Side-chain choices in a minibinder against a DUF4268 protein

A binder that covers a charged surface must displace water from it and offer something in return. That was the problem posed by this site on a DUF4268 domain-containing protein from Bacteroidota, a mostly helical surface where acidic side chains lie among leucines, a methionine and a tyrosine.

The target sequence was: MYSKTEVTQLRQAFWTTFGQYMAPVPSAEGVPTNWINYKTGLKHVHFRLHADARHATIAIELTHPDAGVRELFFEQLRELKTMLQEAVGEPWRWEADITDANGQPLSRVFTELTPVNLFSRDDWPALISFFKPRLIALDEFWSTGQYAFDELR

The starting binder, 92 residues long, was: DLERLRKKSLATRLQLGMVEVAGNKRDPYAIRDSFKVLRAISEELERQRGRISAAERERRMDAASRVAFRFLSRAMGLSDADQARVRARMAE

Computed backbone of the complex, before any changes:
């Protein structure tokens, strides 16, 4: 059984380790990029990486507070579905209207690795192999796709 | 206000058309660079909203988008069929 302190330390250690693995990787535009705090250039569009004791996810999250505007973001992202699927090499799941752990509404497009446990260091190679290529692919997709959202900026 | 946001500019329709015909290509640099230029033009025109009417700003963006289409068609070696498909998307 892990204490609260151990959970916090392992989580921080994993994301530090992942950040180190990503640090030498340039973006699709050839520039150094903060992969852990990835900036999409749109306030309401985020790339989110999550892992816990049971699973990991990587997602495009659409977080505009107005449901009508958030639907427009989701519809625009759907126009780019084929390009996204080609970039990531697999189909991802599309969820138009969900709620995060804090009760905040969002839309997301994501994929999942399960079972996997961030609190087991033996699973860290699997987590990194899951996140790294998919995050690189999201950046490549976004290097072109972002301009389709200019009316929504 | 929501209805205004539903309207897609010619530049956005160009991009969607280009993604459709070129989305499987491994070298997206020409597409990305062209849309970076269009965004920069859009931002400059918006800075001039007190001096240039909305209609004139739209006309200039449309003209810039048509130039970008010609450049991208040549730079990427688009077939006549691909060019026609992009034009159809732009006309929507």

All structures and binding outcomes here were computed, and none was measured. Each mutant was made from the best design so far, the incumbent, and compared with it.

The first mutant combined K8E and S9A in the loop after the binder's first helix. K8 had only grazed target Q76, E79 and E151, while S9 hydrogen-bonded to E151 through both backbone and side chain. For this pair, predicted binding was far lower. No reliable pose emerged, so the new contacts were unknown. An acid placed near acids and the loss of the serine hydroxyl were both plausible causes.

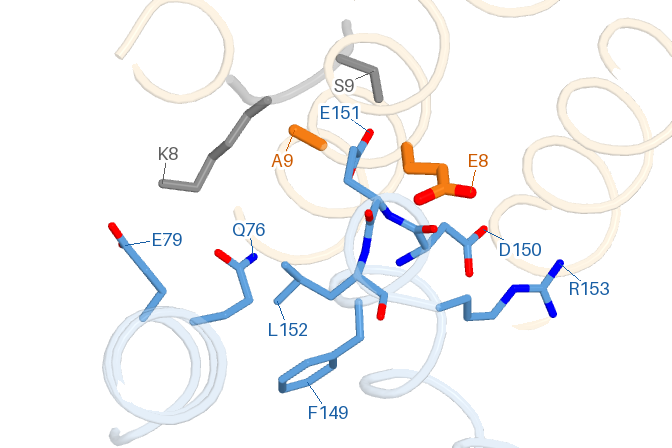
K8E and S9A are laid onto the earlier pose, with old side chains gray, new ones orange, and target residues, including Q76, E79 and E151, blue. Each close-up shows one of several predicted models, with close polar atoms joined by dashes; the text counts only contacts that most of the models share.

S34A in helix 3 came with R70D in helix 4, at positions that made no lasting contact with the target. The swaps left the modelled hold tighter, and this mutant became the incumbent. Neither new residue engaged the target either, so the contacts did not explain the gain, and neither swap could be credited alone.

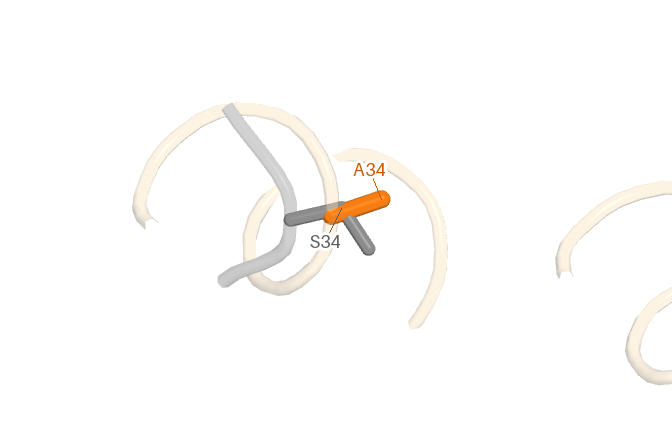
S34A is shown, with no target residue near enough to draw.

L5S and S9K changed a helix 1 leucine that rested against target L152 and the serine bonded to target E151. This form was predicted to perform far worse than the incumbent. S5 lost touch with the target, while K9 lay against E151 and kept only the backbone hydrogen bond. Both mutants lacking the serine had now fared badly, suggesting that its hydroxyl mattered, although each carried a second swap that could have been responsible.

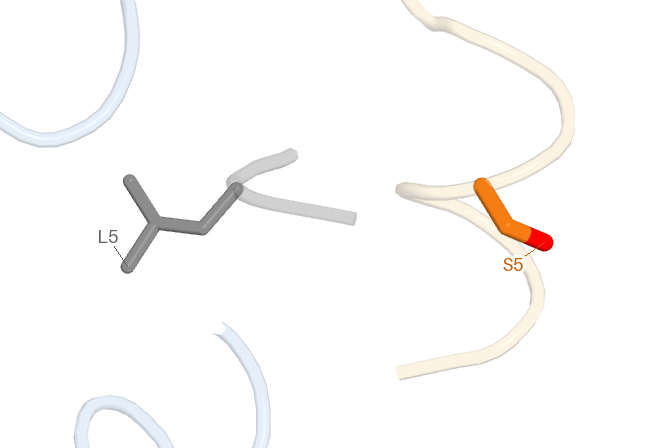
L5S is shown with the old binder laid onto the new pose and no target residue within drawing range.

L16P replaced a helix 2 leucine that leaned on target E79. For this swap, computed binding was far lower, and the binder could not be placed with confidence. Proline lacks the backbone amide hydrogen that a helix relies on, so it probably distorted helix 2 as well as removing the leucine's contact.

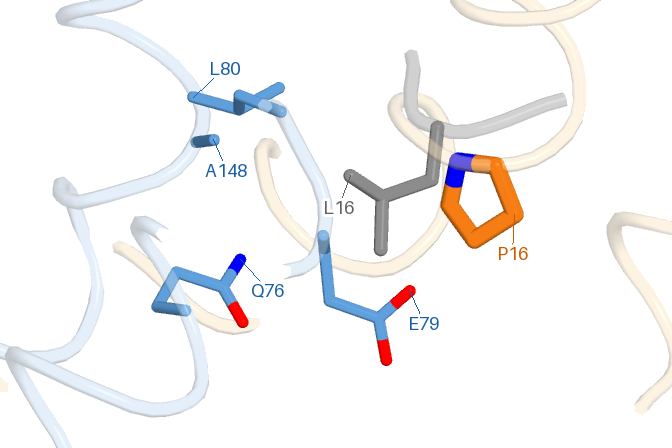
L16P is laid onto the earlier pose beside target Q76, E79, L80 and A148.

Near the start of helix 1, L2Y changed a leucine that touched target G68, V69 and L72. It left the predicted hold about as it was, and the incumbent stayed. The tyrosine met G68 and L72 but not V69. Elsewhere, binder K8 and F35 gained contacts while Q15 lost some, so the changes may have balanced out.

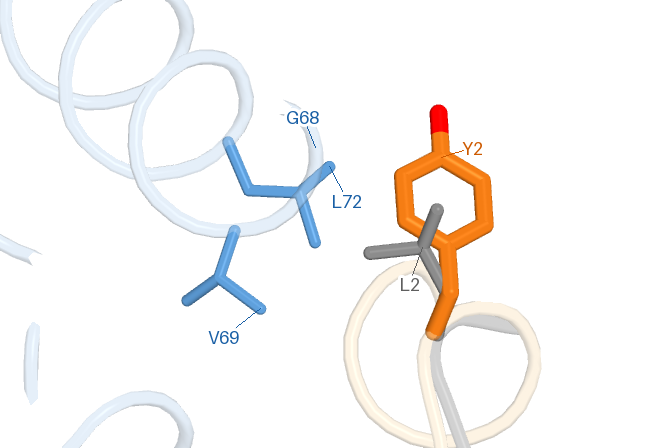
L2Y is shown with target G68, V69 and L72.

In helix 2, Q15F replaced a glutamine that hydrogen-bonded to the backbone of target T144 and A148 and lay against Y147 and A148. The Q15F form performed far better in the prediction and became the incumbent. The ring covered target T144, G145, Y147 and A148, while binder K8 gained a hydrogen bond to target Q76 and binder R32 a salt bridge to target E29. Burying a broad nonpolar face was probably worth more than the glutamine's hydrogen bonds, which had to compete with water.

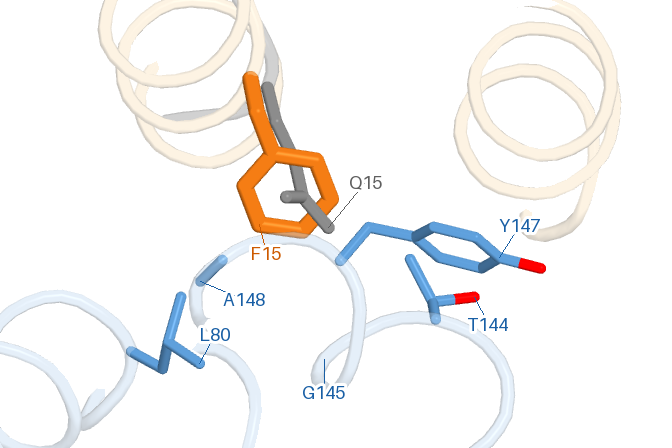
Q15F is shown among target L80, T144, G145, Y147 and A148.

F35Y added a hydroxyl to a helix 3 ring that sat against target Y147. For F35Y, expected binding was far lower. The tyrosine kept that contact and hydrogen-bonded to target D150, and binder N24 and K25 gained contacts around target M83 and E86. However, binder K8 lost its links to target Q76 and E79, and binder F15 slipped off target G145. Accommodating the hydroxyl may have shifted the binder, at a cost the new bonds did not repay.

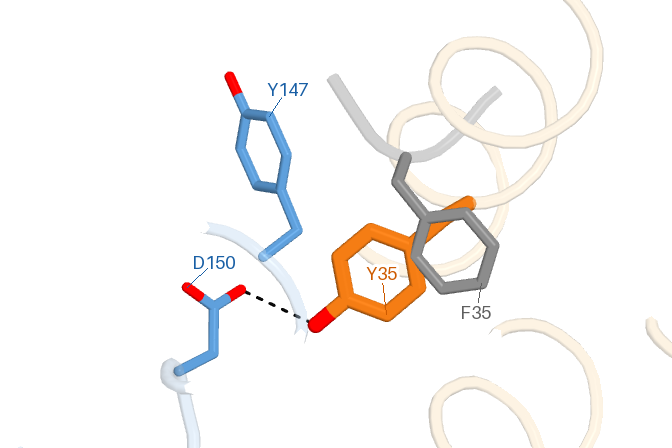
F35Y is shown with target Y147 and D150.

A63E put an acid in helix 4, where the alanine had no persistent target partner. It left the modelled hold essentially unchanged and was not kept. The glutamate found no partner either, and presumably stayed in solvent.

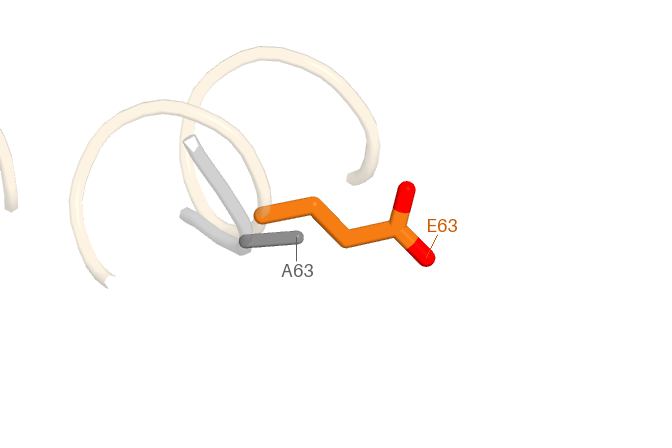
A63E is shown without target residues, none being close enough.

K36R exchanged one base for another in helix 3, where the lysine formed a salt bridge with target E29. This form was predicted to perform on a par with the incumbent, which stayed. Arginine kept the bridge, while binder R32 lost its own to the same glutamate. Either positive side chain seemed adequate at position 36.

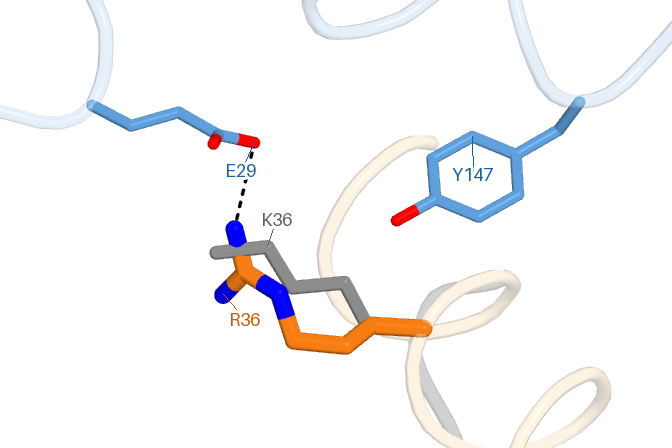
K36R is shown with target E29 and Y147.

A turn further along, R39L removed an arginine that hydrogen-bonded to target Q146, lay on Y147 and paired with D150, though close to the like charge of R153. For R39L, predicted binding was lower. Leucine touched target Y147 and R153 but could make neither polar interaction. Those bonds apparently outweighed any repulsion between the arginines.

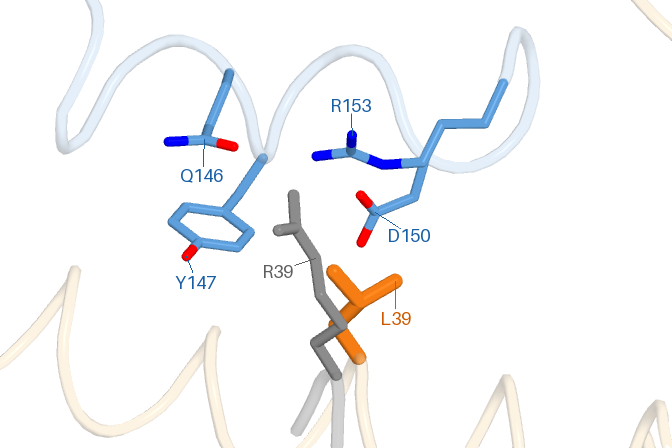
R39L is shown with target Q146, Y147, D150 and R153.

K8R was paired with Y29R. The loop lysine had a hydrogen bond to target Q76 and a salt bridge to E79, while the helix 3 tyrosine only brushed target E140. The swaps left the computed hold much as it was, and were not carried forward. R8 preserved both interactions and also leaned on E79, whereas R29 made no stable contact. Keeping the loop's positive charge and giving up little at position 29 probably accounted for this.

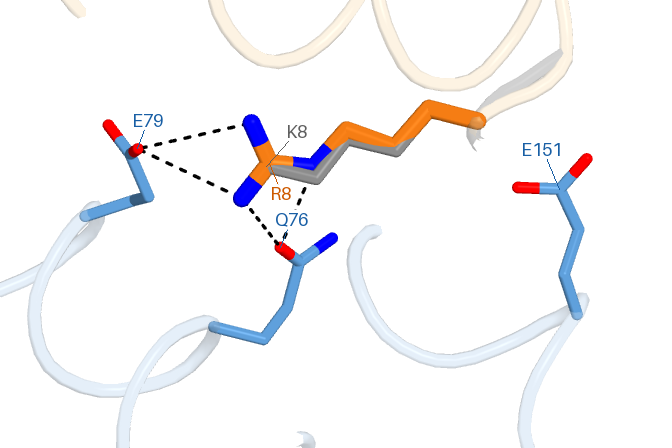
K8R is shown with target Q76, E79 and E151.

In helix 5, R89G removed an arginine that also bridged to target E79. The glycine form was predicted to perform about as well as the incumbent and did not replace it. The bridge vanished, as did the hydrogen bond from binder K8 to target Q76. Perhaps the bridge added little because K8 already offered E79 a positive partner.

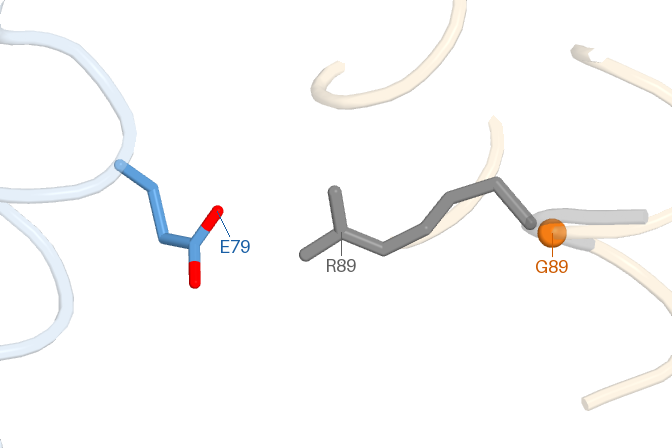
R89G is shown with target E79.

P28L changed a proline early in helix 3 that scarcely reached target T144. For this swap, modelled binding was higher, making it the new incumbent. Leucine nestled against target M83 and made a backbone hydrogen bond to T144, although binder R32 lost its salt bridge to target E29. The gain plausibly came from a longer nonpolar side chain meeting methionine and from a backbone freed of the proline ring.

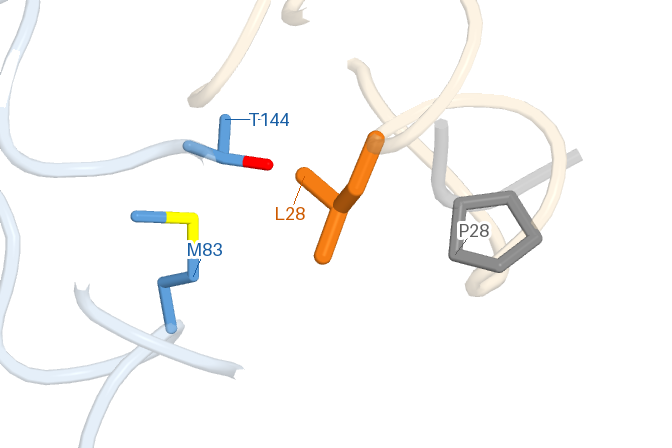
P28L is shown with target M83 and T144.

F15Q and Y29R replaced the ring covering target T144, G145, Y147 and A148, and a tyrosine that by now hydrogen-bonded to target E140. Together they left the predicted hold far looser. Q15 touched only Y147, R29 had no regular partner, and binder L28 came away from target M83. The earlier single swap at position 15 pointed to the missing ring as the main cause, though Y29R may have contributed.

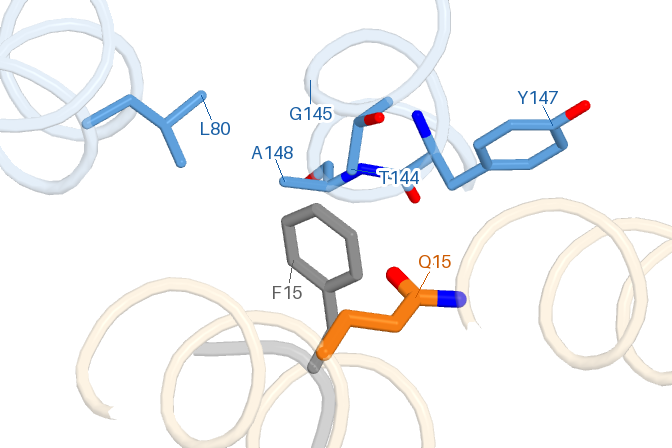
F15Q is shown among target L80, T144, G145, Y147 and A148.

At the start of helix 3, K25Q neutralized a lysine that formed a salt bridge with target E140. This form was computed to perform on a par with the incumbent, which remained. Glutamine still lay against E140, and binder R32 lost a hydrogen bond to target S143. The charge pair therefore seemed to contribute little.

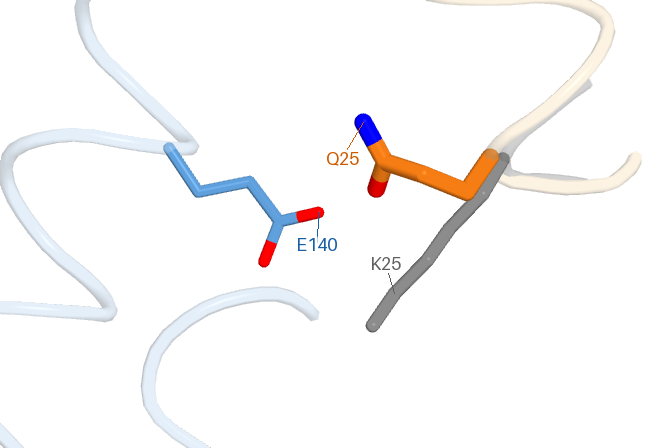
K25Q is shown with target E140.

F15Y and R39Y altered the ring on the target's T144 to A148 stretch and the arginine bonded to target Q146 and D150. For this pair, predicted binding was lower. Y15 reached target L80 and hydrogen-bonded to the T144 backbone but left G145. Y39 lay against target Y147, D150 and R153 without the arginine's polar bonds. That loss echoed R39L and could explain the result, leaving the effect of F15Y alone unknown.

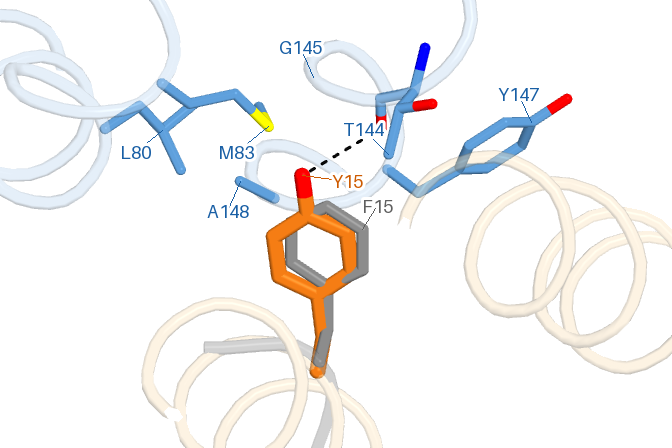
F15Y is shown among target L80, M83, T144, G145, Y147 and A148.

The best design overall carried S34A, R70D, Q15F and P28L. It had a confidently modelled interface and was predicted to bind far better than the start.

Its sequence was: DLERLRKKSLATRLFLGMVEVAGNKRDLYAIRDAFKVLRAISEELERQRGRISAAERERRMDAASRVAFDFLSRAMGLSDADQARVRARMAE

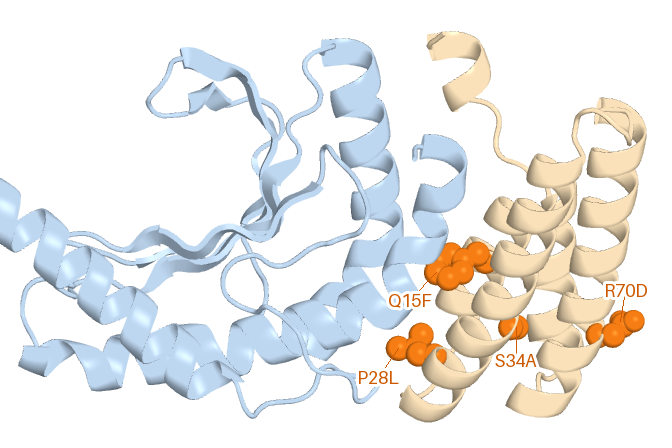
The whole final complex is shown with the target pale blue, the binder pale orange, and side chains that differ from the start as orange spheres.

For this target, the predictions favored nonpolar contacts flanked by selected polar ones. The clearest preferences in the binder were phenylalanine at 15 against target T144 to A148, leucine at 28 against target M83, phenylalanine at 35 on target Y147, and arginine at 39 reaching target Q146 and D150. Paired swaps suggested, less firmly, keeping leucine at 5, a positive residue at 8 near target E79, and serine at 9 beside target E151. Binder A34 and D70 were favored together for reasons the contacts did not reveal, while positions 2, 25, 36, 63 and 89 tolerated the swaps tried.

The predictions argued against proline at binder position 16, glutamine at 15, tyrosine at 35 and the uncharged replacements tried at 39, and, more tentatively, against an acid at 8 facing this already acidic surface.